The surface covered by this binder is made almost entirely of loops, rich in proline and aromatic side chains, with a short stretch of helix at one side. It belongs to a bacterial PI3K/PI4K catalytic domain-containing protein, and the binder was a helical miniprotein of 93 residues. Every structure and outcome described here came from computation, not from measurement in a laboratory.

Target sequence: MPLKLTEEQVLEVLLNGEMEEKGLLPYSSNHSFLVVVAHNSLAFPAVYKPQRGETPLWDFEWGTLCKRETAAYEISRALGWNIVPPTVLRIGSRGLGSVQFFVEHDQEAHYFTVAHDARFADAFRRLALFDFVVNNADRKSGHCLIGTDGHVWGIDHGICFHAEYKLRTVIWEFSCEPIEENYLADLAALRSNLLNAGSLLMKRLDGFLSASELIAMRKRIDHLLRTRCYPSPLPHRRNYPWPPI

Starting binder sequence: RKILGRIPDDDEEVEELERIFFKSLLKFLDKNKDKVKKDDLKKFKESYEKMEEKGFLDVKVQKEQYSLMVDIFGKDGSKLLPEFLEQFEEEYG

Here is the predicted structure of the unmutated complex.
Amino acid sequence: MPLKLTEEQVLEVLLNGEMEEKGLLPYSSNHSFLVVVAHNSLAFPAVYKPQRGETPLWDFEWGTLCKRETAAYEISRALGWNIVPPTVLRIGSRGLGSVQFFVEHDQEAHYFTVAHDARFADAFRRLALFDFVVNNADRKSGHCLIGTDGHVWGIDHGICFHAEYKLRTVIWEFSCEPIEENYLADLAALRSNLLNAGSLLMKRLDGFLSASELIAMRKRIDHLLRTRCYPSPLPHRRNYPWPPI
Amino acid sequence: RKILGRIPDDDEEVEELERIFFKSLLKFLDKNKDKVKKDDLKKFKESYEKMEEKGFLDVKVQKEQYSLMVDIFGKDGSKLLPEFLEQFEEEYG
Repeated sequence: MPLKLTEEQVLEVLLNGEMEEKGLLPYSSNHSFLVVVAHNSLAFPAVYKPQRGETPLWDFEWGTLCKRETAAYEISRALGWNIVPPTVLRIGSRGLGSVQFFVEHDQEAHYFTVAHDARFADAFRRLALFDFVVNNADRKSGHCLIGTDGHVWGIDHGICFHAEYKLRTVIWEFSCEPIEENYLADLAALRSNLLNAGSLLMKRLDGFLSASELIAMRKRIDHLLRTRCYPSPLPHRRNYPWPPI
Repeated sequence: RKILGRIPDDDEEVEELERIFFKSLLKFLDKNKDKVKKDDLKKFKESYEKMEEKGFLDVKVQKEQYSLMVDIFGKDGSKLLPEFLEQFEEEYG
């Protein structure tokens, strides 16, 4: 019988737990480690992405990808959409990095294989809006996980939050459709939290993102609230990640 | 391996990578045509020809081609995609 943990308990273990490396995860240009974190008799697997394993990118400041991973979790949590698994930024076995709860998932499922499944349509709608808000430059099909409980998760947010528009995603099927009123309400609430400099959300985001990046994100939310429509790919720029899988 | 992990520098590089990917995918689907609905394969070939004509980054053609990937690799074709990726990595990795 699985132990039922609160999000707060998971975050406590991720942040404070003793870390044991279990191995390097394959198929990544950045060093990503499977670890076990243990704290107060609780233990579970997590994904550790140390800062020093980050591949330099011409358009992102070196050393910031793990902060962006953590910021993406904070936005997902603030929206109440449960897209990103619990994630913390901490010192681990290889220095500063992000540590994210490992989601058990169907390893053969990803966006291209389940896009037409009506069970997941609302989750992919939220992912499409989330990716626009966070300006995700790399929403690949394999970055959409179907948990063993049927929950749809988004992972790999290291290339998000650039101040210049850089959205690249495989999820364009909702382009130009009206945004659901409850999602618009959630976006408006997020906007209000971002305007409150004293909010816990803003205090955490100030540690992860620059002022210009925070301003740009608020402008992207304003855009959705004004247009009330799902974003569309734009002519004369890249709209899809490489590779798409 | 490097080709799938590459973060492209400019649009010409991205377009060439897209061309390599979709050209290889078309060849794979044709070799496995017994496992693909005939109408889906026909539409994929027609859309690929538009990519060659208009460019691999043309917004409308790209969206059409990715939509056809969903049609092909959905429930009935889901096992084909890992097979393609394995062959693609062997050839270009």

In the starting model, the binder's N-terminal loop and helix 1 gathered around target Trp242. Helix 3 ran from target Pro233 and Trp172 across Tyr240 to Phe112 and His116, while helix 4 reached target Ile245. Each variant made a single change to the best design so far.

## Asp11 to tryptophan

According to the prediction, the D11W variant bound the target less well than the starting design. Binder Asp11, in helix 1, had only grazed target Arg238. Tryptophan brushed both Arg237 and Arg238 without packing against either. An indole ring can stack on arginine, but here the added bulk apparently earned nothing in return. Asp11 stayed.

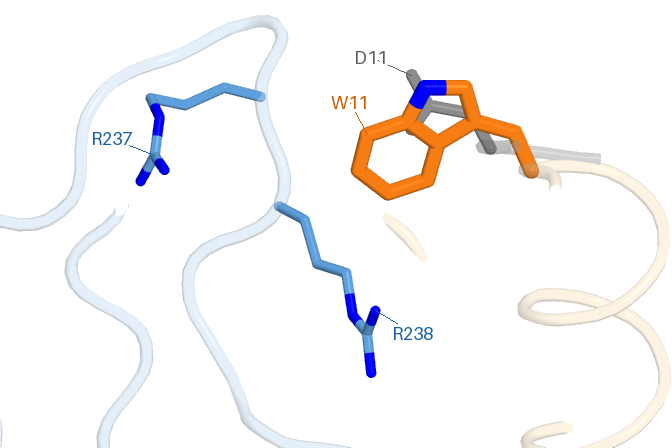
D11W beside target Arg237 and Arg238, with the old side chain in gray, the new one in orange and target residues in blue. Dashes in these pictures mark polar contacts in a single prediction; the text counts only contacts that most of the models share.

## Val59 to alanine

The V59A variant gained predicted affinity. Binder Val59, in helix 3, had packed against target Pro233 and Pro235, whereas alanine lightly touched these and Leu234 and Asn239. Binder Lys63 picked up contact with Pro233, and binder Val70 lost target Ala115. A smaller side chain, and one better suited to a helix, may have let this segment settle more comfortably against the loop. V59A was carried forward.

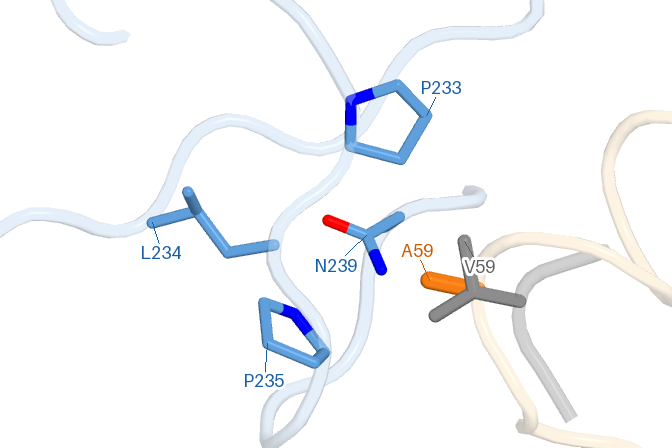
V59A with target Pro233, Leu234, Pro235 and Asn239.

## Lys63 to methionine

The modelled interaction of the K63M variant kept about the strength of the best design so far. Methionine packed against target Trp172 and Pro233 just as the helix 3 lysine had, although binder Leu81 lost its contact with target Ile245. The positive charge therefore seemed dispensable. The change was not adopted.

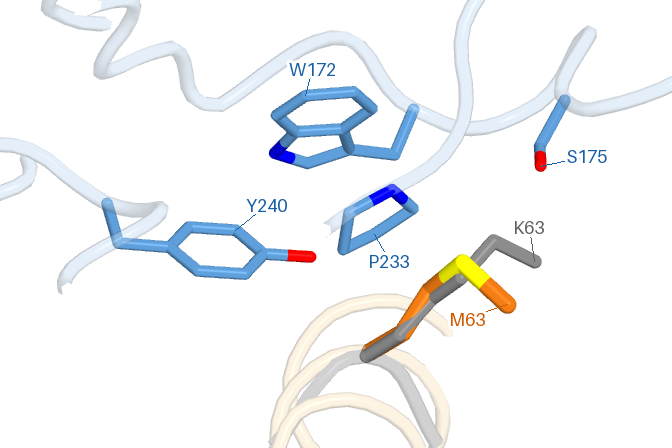
K63M with target Trp172, Ser175, Pro233 and Tyr240.

## Leu17 to valine

The L17V variant was predicted to bind far less well than the best design so far. Both side chains at this helix 1 position packed against target Trp242. Binder Ile3 gained packing on the same ring, and binder Lys63 lost target Pro233. These shifts hardly explain so large a drop, though the shorter, β-branched valine may have fitted both ring and helix poorly. Leu17 stayed.

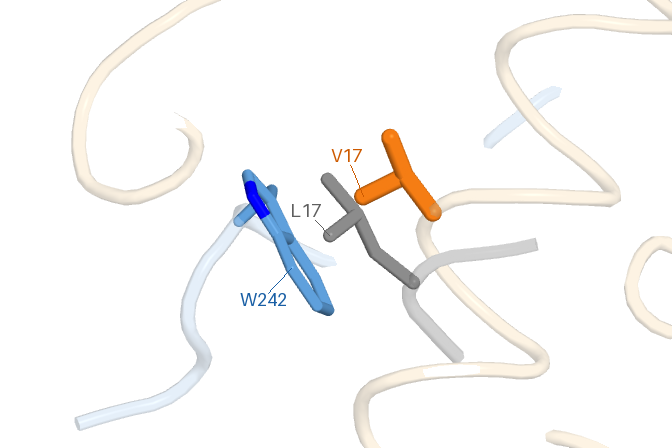
L17V with target Trp242.

## Asp11 to glutamate

The D11E variant lost predicted affinity. Glutamate skimmed target Arg237 and Arg238, where aspartate had skimmed only Arg238, and binder Val70 regained target Ala115. The contacts do not account for the loss. Since glutamate kept the negative charge and tryptophan removed it, aspartate's shortness may have mattered more than charge alone. It was retained.

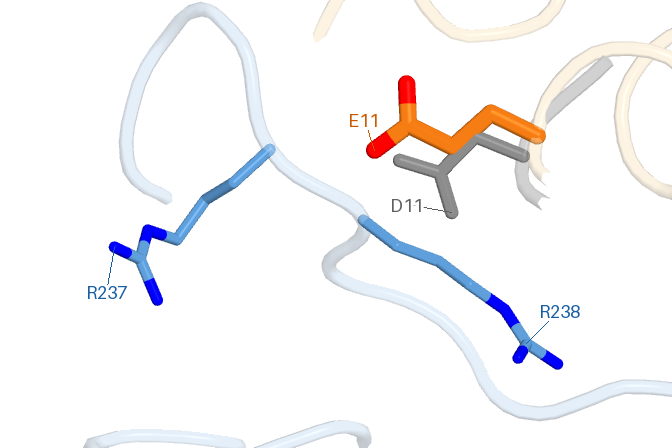
D11E with target Arg237 and Arg238.

## Gly74 to valine

The modelled interaction of the G74V variant was far weaker than that of the best design so far. Binder Gly74, in the loop after helix 3, had lain lightly against target Phe112, Thr113 and His116. Valine packed on Ala115 instead. Elsewhere, the backbone hydrogen bond to target Trp242 passed from binder Ile3 to Leu17, while binder Phe21 lost Trp242 and Leu81 lost target Ile245. The turn may have needed glycine's small size or backbone freedom, and the change was dropped.

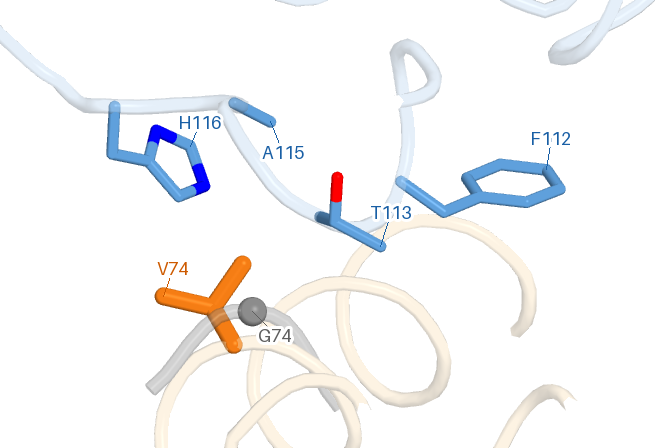
G74V with target Phe112, Thr113, Ala115 and His116.

## Glu18 to methionine

According to the prediction, the E18M variant bound less well than the best design so far. Binder Glu18, in helix 1, had packed on target Trp242, and methionine extended this to Tyr240. Binder Ile7 gained packing on target Thr55 and Leu57, while binder Lys63 traded target Pro233 for a backbone hydrogen bond to Tyr240. The added contacts leave the loss unexplained, although glutamate's charge may have suited a site near the target's arginines. Glu18 stayed.

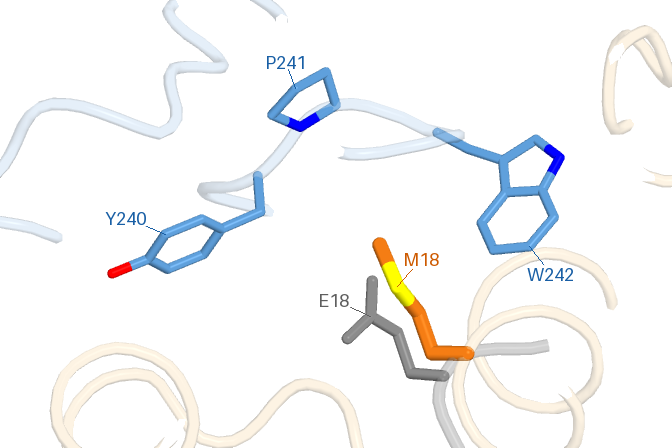
E18M with target Tyr240, Pro241 and Trp242.

## Leu17 to lysine

The L17K variant lost predicted affinity. Lysine still packed on target Trp242, as leucine had, but brought a charge into a largely nonpolar cluster. The loss was smaller than with valine, which suggested that reach mattered here as well as hydrophobicity. Leucine offered both and was kept.

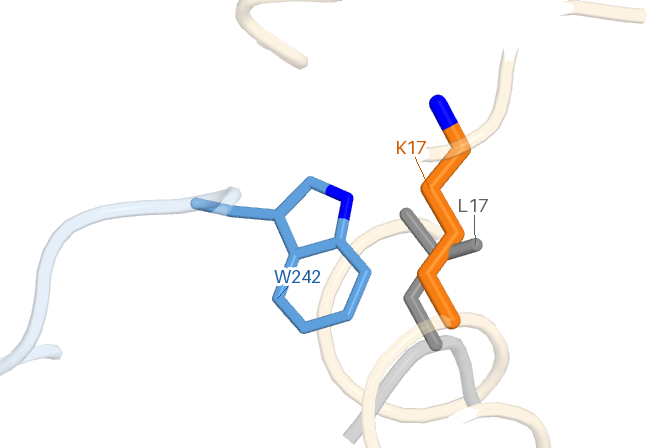
L17K with target Trp242.

## Val70 to proline

The modelled interaction of the V70P variant gained strength over the best design so far. Binder Val70, late in helix 3, had packed on target Phe112 and His116. Proline kept both and added Ala115. Farther away, binder Arg1 came to rest on target Tyr27, and binder Phe88 on target Trp242. Proline often disrupts helices, but near this helix's end its compact ring may have set a shape that suited the target. V70P joined V59A in the best design so far.

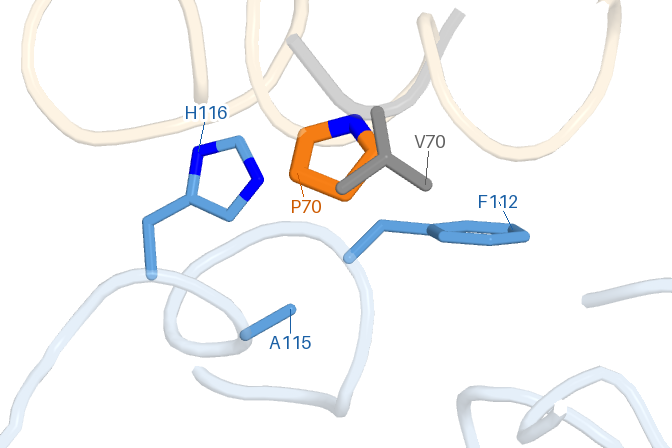
V70P with target Phe112, Ala115 and His116.

## Leu85 to proline

The L85P variant was predicted to bind far less well than the best design so far. Binder Leu85 had packed on target Ile245 from helix 4, whereas proline made no lasting contact. The binder shifted on the target, its Phe73 meeting Phe112 while its N-terminal loop lost contacts with Tyr27 and Trp242. Proline probably both removed a hydrophobic support and distorted the helix. Leu85 stayed.

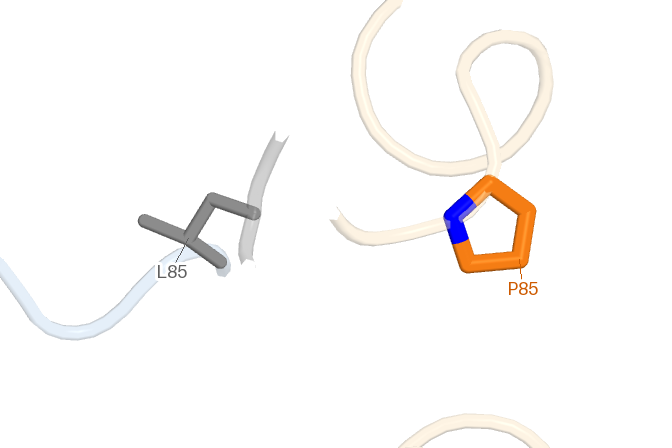
L85P, with the old binder laid onto the new pose and no target residue near enough to be drawn.

## Lys75 to arginine

The K75R variant roughly kept its predicted affinity. Binder Lys75, in the loop between helices 3 and 4, had only brushed target Thr113, and arginine found no steady partner. Swapping one positive side chain for another at the rim evidently mattered little, and the change was not adopted.

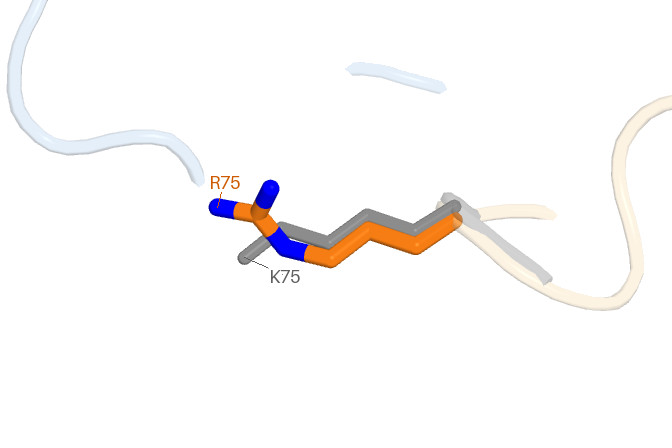
K75R, with no target residue close enough to be shown.

## Lys63 to arginine

The modelled interaction of the K63R variant was about as strong as that of the best design so far. Arginine replaced lysine's packing on target Trp172 and Pro233 with a hydrogen bond to the Trp172 backbone. Together with the methionine variant, this suggested a site that accepted long, flexible side chains, charged or not. Lys63 remained.

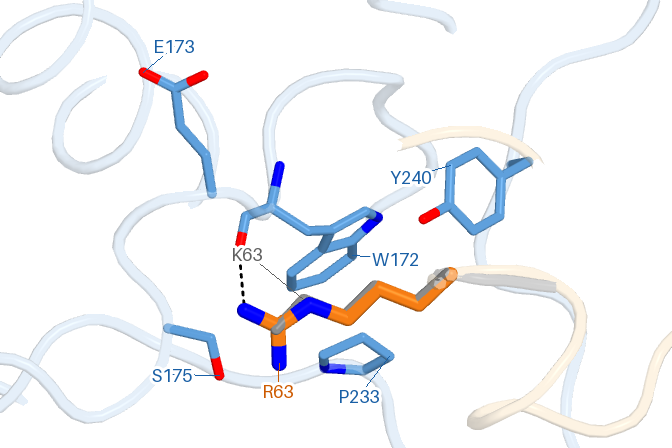
K63R with target Trp172, Glu173, Ser175, Pro233 and Tyr240.

## Glu18 to tyrosine

According to the prediction, the E18Y variant bound far less well than the best design so far. By this stage binder Glu18 only grazed target Pro241 and Trp242. Tyrosine packed on Tyr240 and Trp242 and hydrogen-bonded to the backbone of Tyr240 and Pro241, but binder Phe88 lost Trp242. The ring may have crowded its neighbors, and, like methionine, it removed the negative charge. The change was dropped.

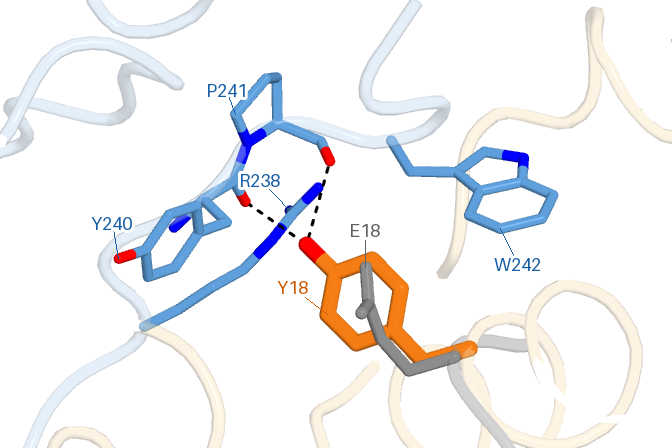
E18Y with target Arg238, Tyr240, Pro241 and Trp242.

## Glu18 to proline

The E18P variant lost a great deal of predicted affinity. Proline packed on target Trp242, which glutamate had only grazed, and binder Arg6 gained a backbone hydrogen bond to that residue. However, binder Arg1, Lys63 and Tyr66 parted from target Tyr27, Trp172 and Phe112, respectively. A kink in helix 1 may have added to the cost of losing the charge. Glu18 was again retained.

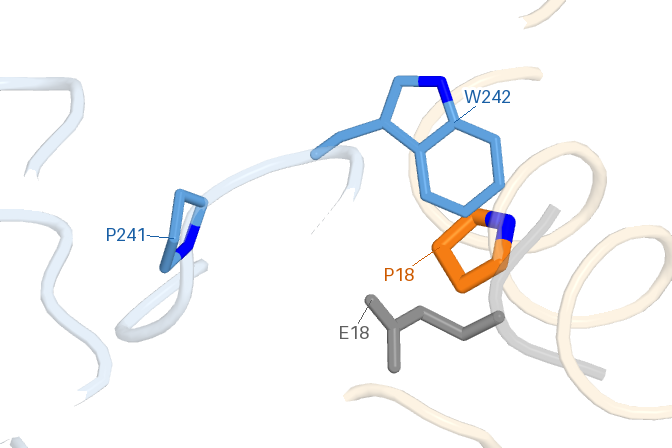
E18P with target Pro241 and Trp242.

## Leu81 to arginine

The modelled interaction of the L81R variant lost strength against the best design so far. Binder Leu81, in helix 4, had packed on target Ile245. Arginine kept that contact, reached target His110 and hydrogen-bonded to the Ile245 backbone. Yet the binder moved, loosening Arg1 from target Tyr27 and rearranging the contacts around Trp242. The longer, charged side chain seemed to fit only at the expense of the wider interface. Leu81 stayed.

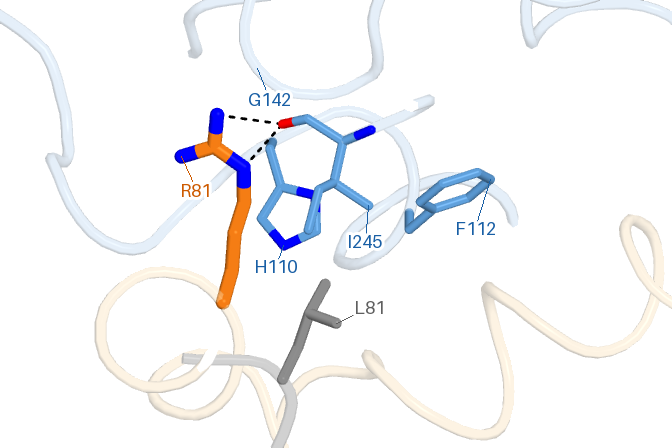
L81R with target His110, Phe112, Gly142 and Ile245.

## Leu81 to asparagine

The L81N variant was predicted to bind far less well than the best design so far. Asparagine made no lasting contact with the target, and in a shifted pose binder Phe73 packed on Ile245 instead. Binder Arg1, Leu4 and Lys63 lost target Tyr27, Pro243 and Trp172, respectively. Arginine's carbon chain had probably imitated leucine in part, which short, polar asparagine could not. Leucine was kept.

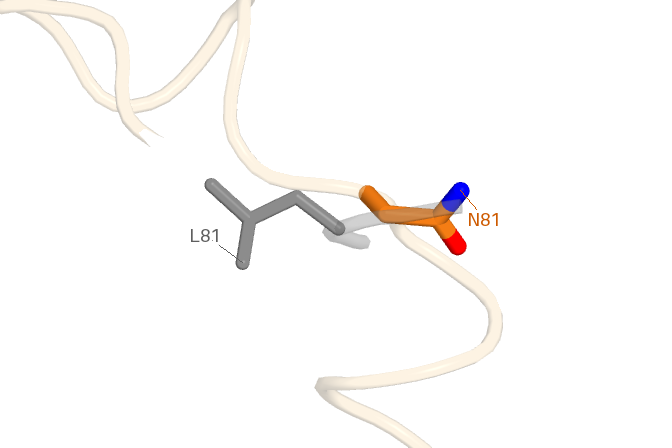
L81N, with the old binder superimposed on the new pose and no target residue near enough to be drawn.

## Phe21 to histidine

The F21H variant lost much predicted affinity. From helix 1, binder Phe21 had spanned target Trp242, Pro244 and Ile245, but histidine held only Trp242. The binder shifted, bringing its Leu57 against target His236 and Ala59 against Pro233, while its N-terminal loop lost contacts with Tyr27, Trp242 and Pro243. The smaller, more polar ring was apparently a poor cover for this nonpolar patch. Phe21 stayed.

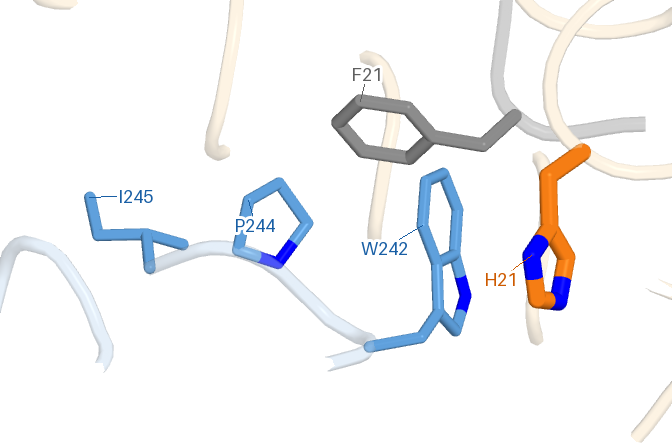
F21H with target Trp242, Pro244 and Ile245.

## What the target asks of a binder

The best design overall was V59A/V70P. It was predicted to bind far better than the starting design, with a confidently modelled interface.

Final binder sequence: RKILGRIPDDDEEVEELERIFFKSLLKFLDKNKDKVKKDDLKKFKESYEKMEEKGFLDAKVQKEQYSLMPDIFGKDGSKLLPEFLEQFEEEYG

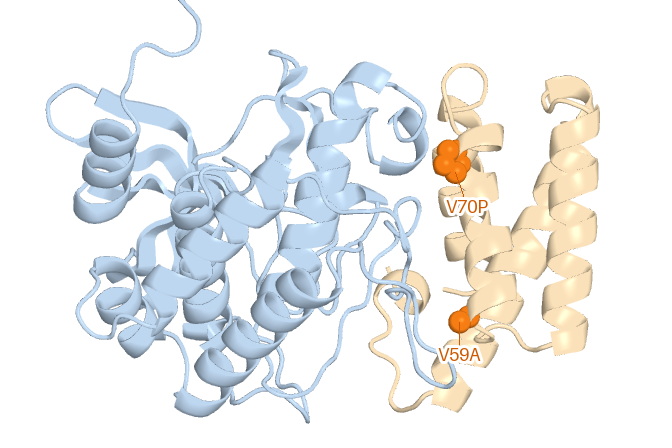
The whole final complex, with the target in pale blue, the binder in pale orange and the side chains that differ from the start as orange spheres.

The predictions favored a hydrophobic enclosure for the target segment from Trp242 to Ile245: leucine at binder position 17, phenylalanine at 21, and leucines at 81 and 85. Binder Ile3, Leu4, Pro8 and Phe88 completed it, while Tyr66, Met69 and Asp71 engaged target Phe112 or His116, although none of these was varied.

Along helix 3 and the following loop, the predictions favored compact residues: alanine at 59 beside the target's proline-rich loop, proline at 70 against Phe112, Ala115 and His116, and glycine at 74. They preferred the original acidic residues at 11 and 18, and tolerated the long, flexible alternatives tried at 63 and 75.

They disfavored shorter or more polar side chains in the hydrophobic enclosure, bulk at 74, and proline at 18 or 85. Extra contacts were a poor guide on their own, since replacements at 18 and 81 made more of them and still lowered predicted affinity.